Our target is the cystatin-like cysteine protease inhibitor EPIC3, from Phytophthora.

Here is its sequence: MAFTRSIALFAGLALAASSAQEATILGGYTQKNATSDDIELLTQATSSANMYNKNVDTRICLIAIENLETQTVAGTNYKFQVAGCPVETDDELGACDDRNCDYSSYNIVIFSQPWSDTIEVTSITPAEYQG

And here is the starting minibinder: NFLFLLENDPKVQKYFGDAFQYNLGDNETAIEEFVKENKDLVDKAVDLLYSDSEEDKKELKKLKKKMIKKLQKIRKKLKKQ

Co-folded model of the target and the binder:
Amino acid sequence: MAFTRSIALFAGLALAASSAQEATILGGYTQKNATSDDIELLTQATSSANMYNKNVDTRICLIAIENLETQTVAGTNYKFQVAGCPVETDDELGACDDRNCDYSSYNIVIFSQPWSDTIEVTSITPAEYQG
Amino acid sequence: NFLFLLENDPKVQKYFGDAFQYNLGDNETAIEEFVKENKDLVDKAVDLLYSDSEEDKKELKKLKKKMIKKLQKIRKKLKKQ
């Protein structure tokens, strides 16, 4: 049956990593699907106020990722569009698991430079909902 | 049908994939149970995703919010286990 080999090949081809890398060369941010590693990065960065740039005052908890784009610089900028809700204390950062809130969309920019152990939330701004 | 689309259809992946990945990760059993228990919801969401109607686009946004809240509840349940 010609279709038995397709799952692994479709997953590899669907990743289209080559196309995403080429788009980065052309204009900065390239869309990608979030992986478990990307979600771990988001969780580490947003759950501790210590990782926020001093100029970022916005505090939200997260409900879902709505989009992810990356940009290669000396390191990587991750631009996560998330569904989230404002929180009043740093203890509420992270997932909104215990909240019943009417969420809004936000863009979160995280800078990651693994060779220097750098992870920093550099921006959180309101976003238009992108359905 | 929705599971196949989530794995293979770029439009479904773009619109729903990150929300499923964030809340359920690679937990295939949880994903299958969600789709089974919410079959009417996910089937309607796919129909609306492929519609050109502006009314259907508004309804899709409402369904996605409902799906995200349901996914959040499952994520919370899985973290307790």

The structures and binding effects that follow all come from computer models, so please take them as predictions and not as laboratory measurements.

We begin with Y22F, with the starting design as our reference. Y22, in the binder's second helix, rests against the target's helical residue I39 and its strand residues I63, A64 and I65. The replacement is predicted to weaken binding. The model cannot place this variant on the target with confidence. Phenylalanine keeps the ring and drops only the hydroxyl, so that polar tip may matter even among hydrophobic neighbours, though no hydrogen bond points to a reason.

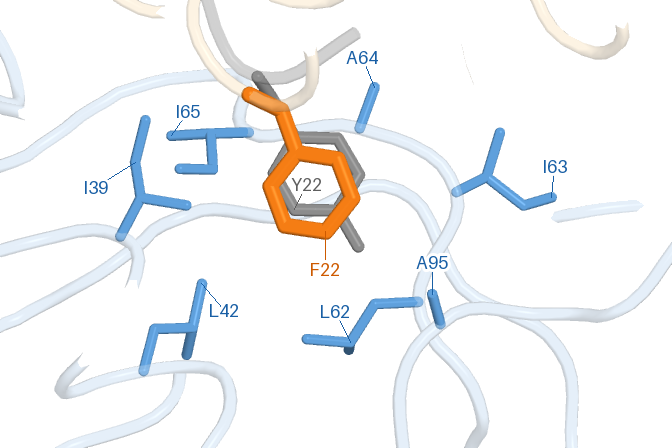
Y22F beside the target's I39, I63, A64 and I65, with the old side chain in gray, the new one in orange and target residues in blue. Only one of the repeated predictions is pictured each time, with dashes for its possible hydrogen bonds; only those that persist from model to model count as bonds in the text.

Over in the binder's fourth helix, we try Q72M. The glutamine touches the target's I63 and hydrogen-bonds to the backbone of C96, in a loop. Predicted binding weakens, and no dependable pose emerges. Methionine has a similar reach but lacks the amide, which suggests that this spot suits a polar end group.

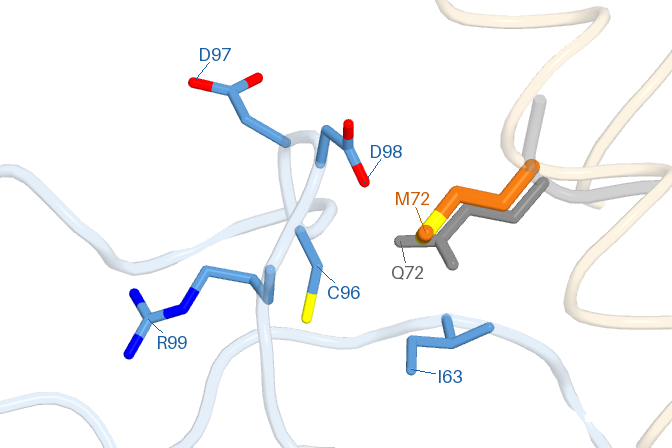
Q72M with the target's I63 and loop residues C96 to R99.

Now I68L, one turn back along that helix. The binder's I68 nestles against the target's I63, A64 and Y103. Leucine is predicted to weaken binding, and the position of the binder becomes uncertain. These two side chains are equally large and both hydrophobic, so the likely issue is shape: isoleucine branches closer to the backbone, and that may fit this surface better.

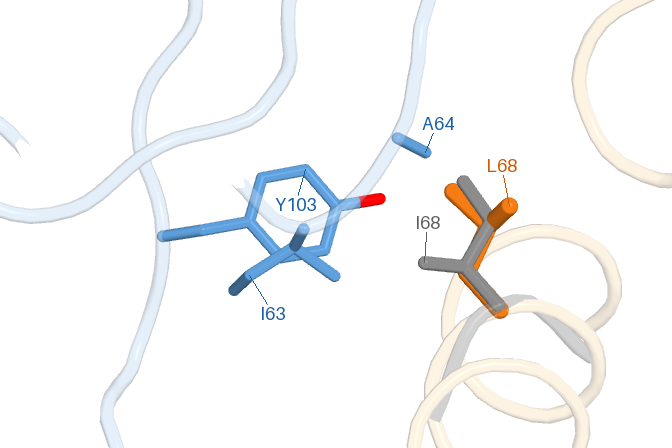
I68L near the target's I63, A64 and Y103, with the variant laid onto the earlier design's pose.

The next variant is K65F. The binder's K65, also in the fourth helix, forms a salt bridge with the target's D102 and lies against Y103. Here the prediction is for weaker binding, with no reliable arrangement of the complex. A phenyl ring could in principle sit against a tyrosine, but it offers the aspartate nothing, and the lost charge is a plausible cost.

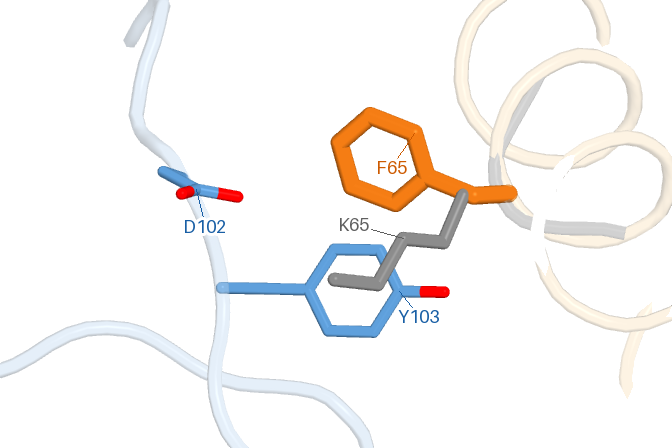
K65F, overlaid on the earlier design's pose, next to the target's D102 and Y103.

Back in the binder's second helix, consider Q21E. The glutamine leans on the target's I39. This replacement is expected to weaken binding, and the model does not settle on a pose. Glutamate has nearly the same shape, so I would suspect its negative charge, which is costly to shield from water beside a hydrophobic side chain.

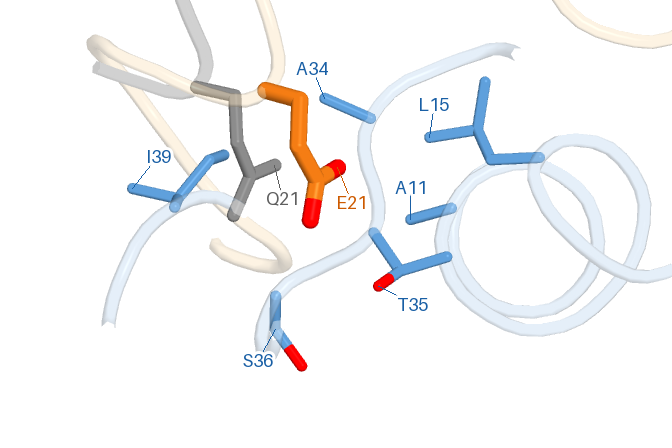
Q21E with nearby target residues, including A34, S36 and I39.

What about R75K? The binder's R75, in the fourth helix, makes a salt bridge with D97 in a target loop. Binding is predicted to weaken, and the docking is left in doubt. Lysine keeps the positive charge, so charge alone seems insufficient. Arginine's longer reach and its flat, hydrogen-bonding guanidinium group may be what suits this aspartate.

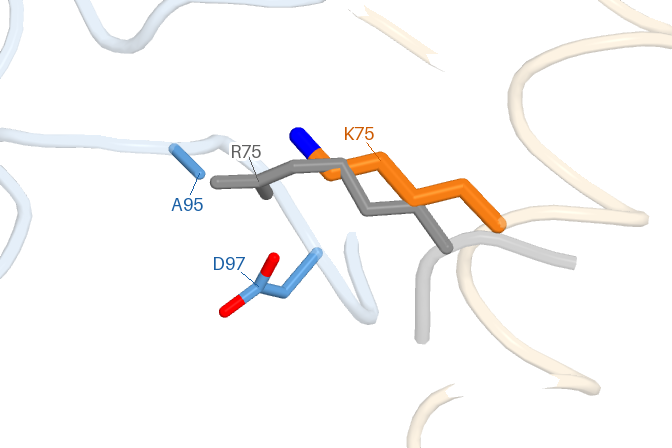
R75K beside the target's A95 and D97.

We turn to D18N, in the binder's second helix. The aspartate hydrogen-bonds to the backbone of the target's A34 and touches I65. This replacement is predicted to strengthen binding, and the variant becomes our reference. Asparagine keeps both contacts, so the gain probably lies in their quality. It is about the same size, but it can donate a hydrogen bond, and it removes a negative charge from beside the hydrophobic I65 and the acidic E66 of the target.

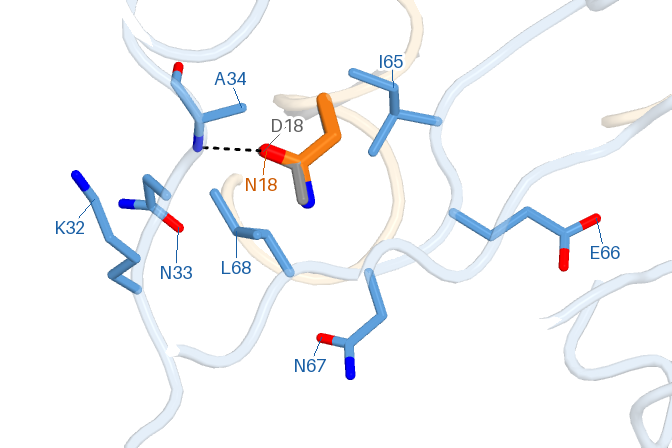
D18N among the target's K32 to A34 and I65 to L68.

With N18 in place, we try K65R. Recall that this binder lysine pairs with the target's D102 and rests on Y103. Predicted binding strengthens, so R65 joins N18 in the reference. Arginine preserves both interactions and adds a hydrogen bond to the backbone of Y103. Elsewhere, the binder's K69 now touches Y103 and hydrogen-bonds to the backbone of the target's C101, while the binder's Q72 regains its bond to the backbone of C96. The guanidinium group can plausibly serve the aspartate and the backbone at once, helping to seat the fourth helix against this loop.

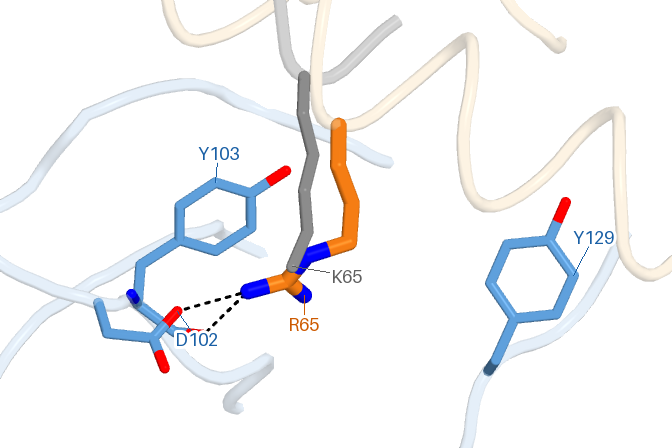
K65R with the target's D102, Y103 and Y129.

Further along the fourth helix comes K76E. In the reference, the binder's K76 lies against the target's D97 and hydrogen-bonds to its backbone. The replacement is predicted to weaken binding sharply. No trustworthy pose remains. Reversing the charge puts a carboxylate near the target's D97 and D98, so repulsion is the natural explanation, along with the loss of a hydrogen-bond donor.

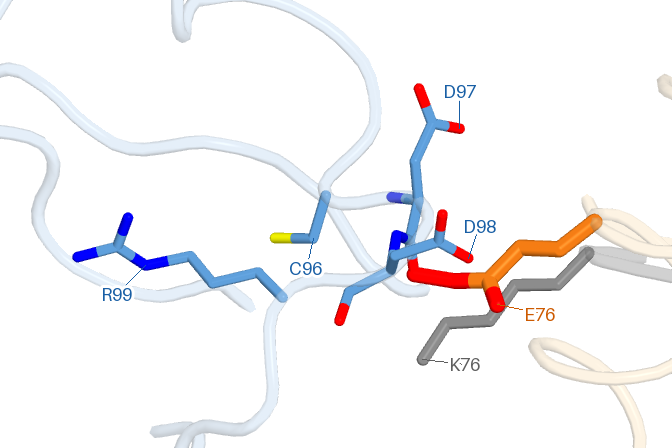
K76E beside the target loop from C96 to R99.

We return to the binder's position 22 with Y22N. The tyrosine still spans the target's I39, I63, A64 and I65. The model predicts much weaker binding and cannot locate the binder with any assurance. Asparagine is polar but far too short to cover that hydrophobic patch. Taken with the phenylalanine variant, this suggests that the site wants both the ring and its hydroxyl.

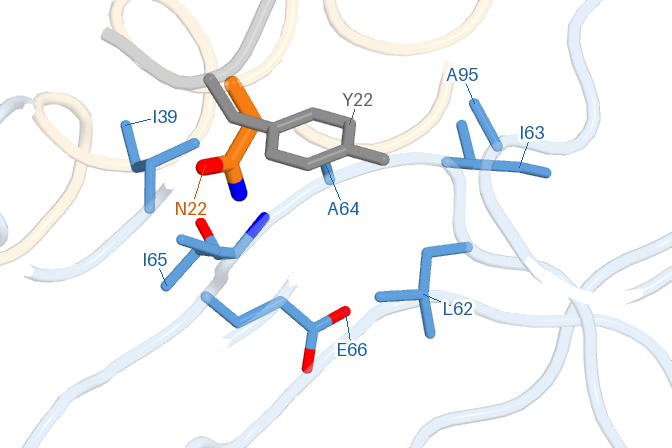
Y22N laid onto the earlier design's pose, near the target's I39 and L62 to E66.

Next is N18W. The binder's N18 holds the hydrogen bond to the backbone of the target's A34 and sits against I65. Tryptophan is expected to weaken binding greatly, and it leaves us without a convincing complex. Its bulky ring probably cannot fit where a small amide reaches the target's backbone.

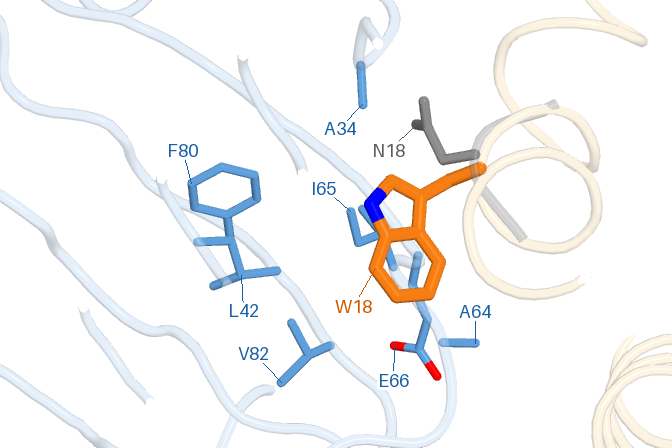
N18W on the earlier design's pose, with target residues including A34, L42, I65 and F80.

At the same position we try N18K, again replacing the asparagine that contacts the target's A34 and I65. Predicted binding weakens by a wide margin, and the pose is again uncertain. So the advantage of asparagine over aspartate is unlikely to be a simple taste for more positive charge. All these variants fit a site that prefers a compact, neutral hydrogen-bonding group.

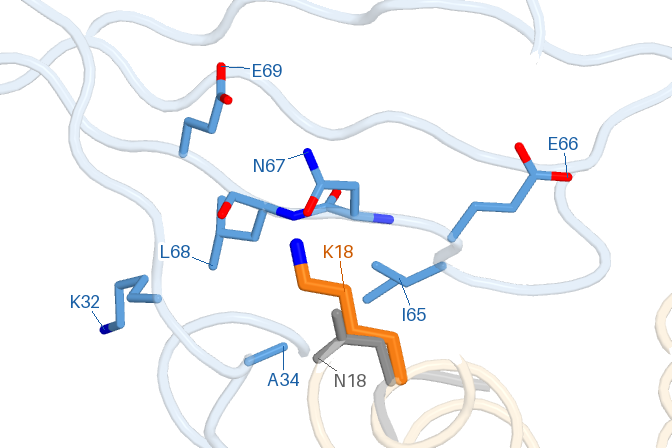
N18K superimposed on the earlier design's pose, near the target's K32, A34 and I65 to E69.

Now take Y15P, in the binder's second helix. In the reference, Y15 hydrogen-bonds to the target's Y129 and touches both Y129 and G131, at the end of the chain. Predicted binding is essentially unchanged, and we keep the reference. Proline makes no lasting contact with the target, and the binder's K69 comes off the target's Y103. Since proline also tends to disturb helices, this tolerance suggests that the tyrosine's contacts contribute little overall.

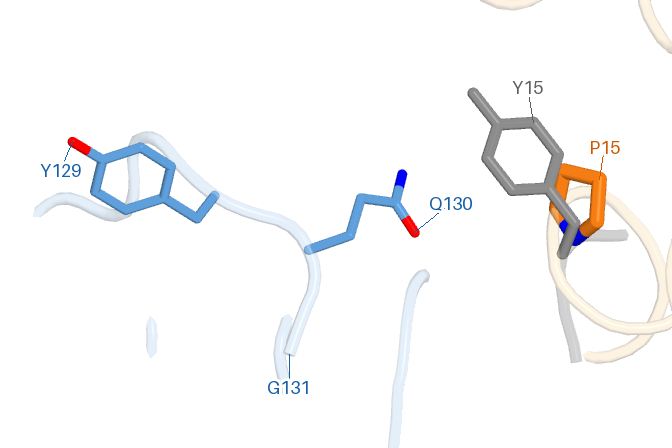
Y15P with the target's Y129, Q130 and G131.

Near the end of the binder's fourth helix, we make K79H. The lysine forms a salt bridge with the target's D97. This variant is predicted to weaken binding. The histidine has no persistent partner on the target. It is shorter and mostly uncharged at neutral pH, which would explain why it does not take over the salt bridge.

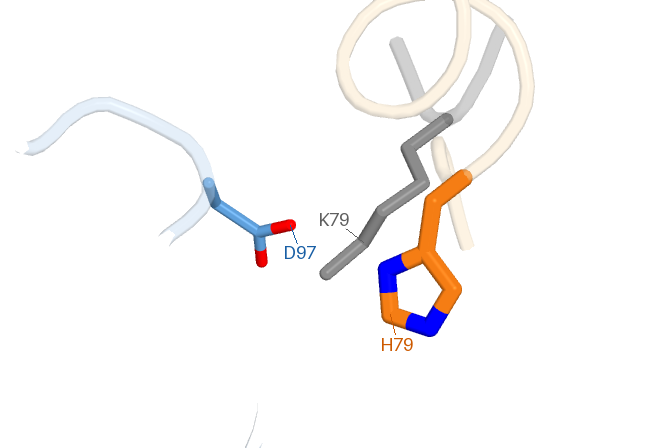
K79H beside the target's D97.

K79V replaces that same binder lysine, the partner of the target's D97. The predicted weakening is large, and this time the placement of the whole binder is unreliable. Valine has neither the charge nor the reach to meet the aspartate. Its branching also makes it a poorer helix former, which may add to the cost.

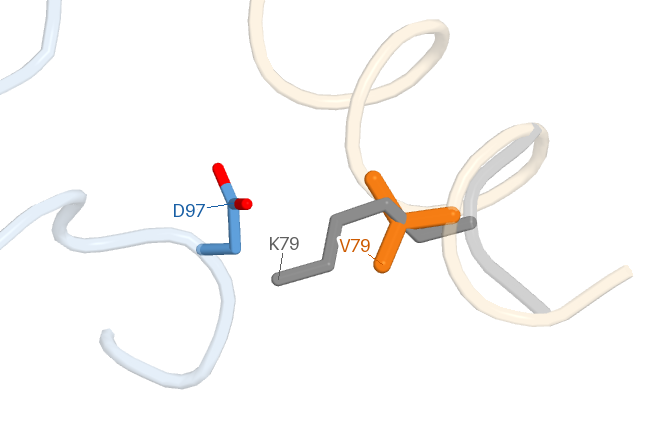
K79V near the target's D97, with the variant laid onto the earlier design's pose.

One turn back, we try R75F. The binder's R75 is also salt-bridged to the target's D97. Phenylalanine is predicted to weaken binding severely, with no well-defined pose. It is flat, like the tip of arginine, but it has no charge and donates no hydrogen bonds. Together with the lysine variant, this points to a need for the guanidinium group itself.

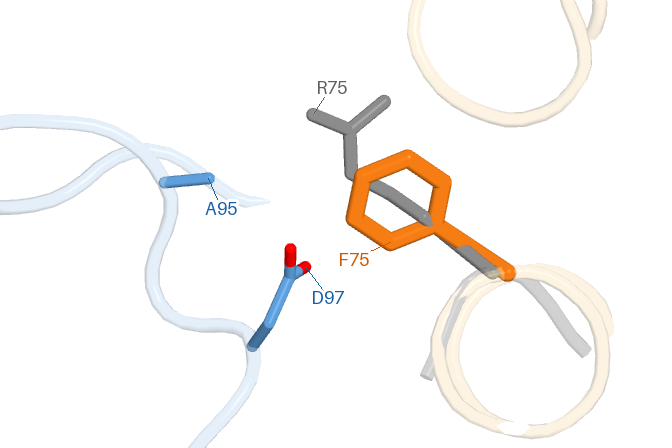
R75F overlaid on the earlier design's pose, with the target's A95 and D97.

Now Y15H. The binder's tyrosine, as before, hydrogen-bonds to the target's Y129 and lies against Y129 and G131. The replacement is predicted to strengthen binding, so H15 enters the reference alongside N18 and R65. Yet the histidine keeps no regular contact with the target, and the contacts do not explain the gain. Like proline, it shows that the modelled complex can do without the tyrosine's hold on the target's tail.

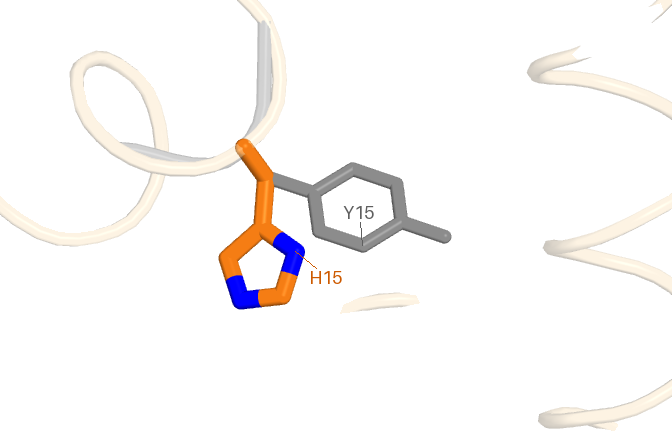
Y15H, with the old binder laid onto the new pose and no target residue close enough to be drawn.

Against this reference, we revisit Q72M. Here the binder's Q72 touches the target's I63, without the hydrogen bond to C96. Methionine is predicted to weaken binding substantially, and once more the model finds no secure pose. Losing that particular bond therefore cannot be the whole story. A polar amide may simply suit the edge of this charged loop better, though the contacts leave the reason open.

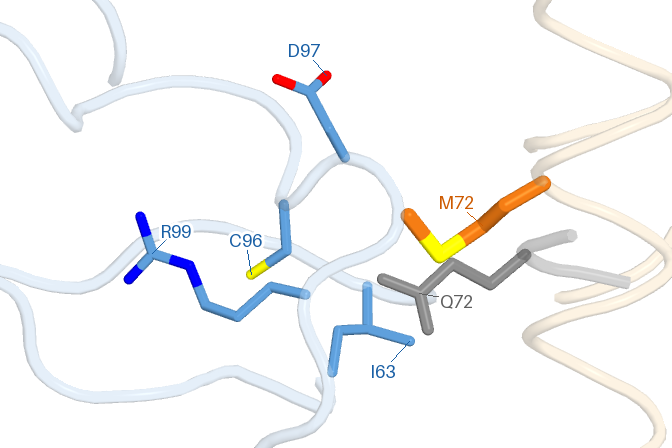
Q72M with the target's I63, C96, D97 and R99.

That leaves us with the best design of the series, which carries Y15H, D18N and K65R. It is predicted to bind far more strongly than the starting design, and its interface is modelled with confidence.

Here is its sequence: NFLFLLENDPKVQKHFGNAFQYNLGDNETAIEEFVKENKDLVDKAVDLLYSDSEEDKKELKKLKRKMIKKLQKIRKKLKKQ

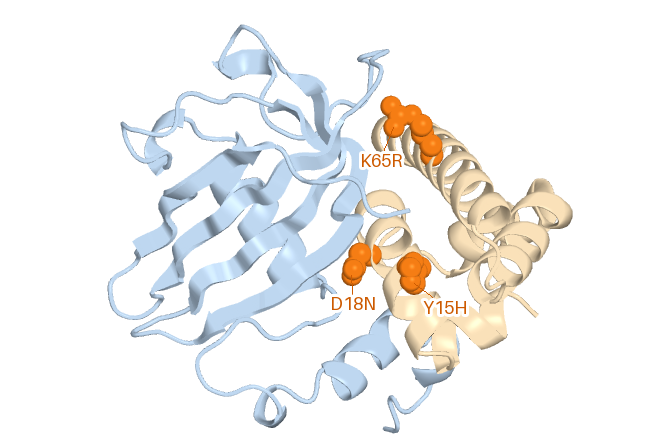
The whole final complex, with the target in pale blue, the binder in pale orange and the side chains that differ from the start as orange spheres.

So what does EPIC3 want from a binder, according to these predictions? Along the target's I63 to I65 strand and the neighbouring I39 and A34, they favor a close fit from the binder's second helix. That means tyrosine at binder position 22, neutral glutamine at 21 and a compact asparagine at 18. The binder's A19 and N23, never varied here, add hydrogen bonds to the backbone of that strand. From the fourth helix, the predictions favor isoleucine at 68, against the target's A64 and Y103, and glutamine at 72, beside I63.

At the target's acidic loop, they favor long, positively charged side chains: arginine at binder position 65 for D102 and Y103, arginine at 75 and lysine at 79 for D97, and lysine at 76, which pairs with D98 in the final design. Binder position 15 appears to need no direct contact, and histidine does best among the residues tried there.

The predictions argue against negative charge at binder positions 18, 21 and 76, against long or bulky side chains at 18, and against trading the positive charges for uncharged residues. Be wary, too, of replacements that look conservative: Y22F, I68L and R75K are each predicted to weaken binding, so the favored side chains seem to need the right shape and hydrogen-bonding groups as well as the right general chemistry.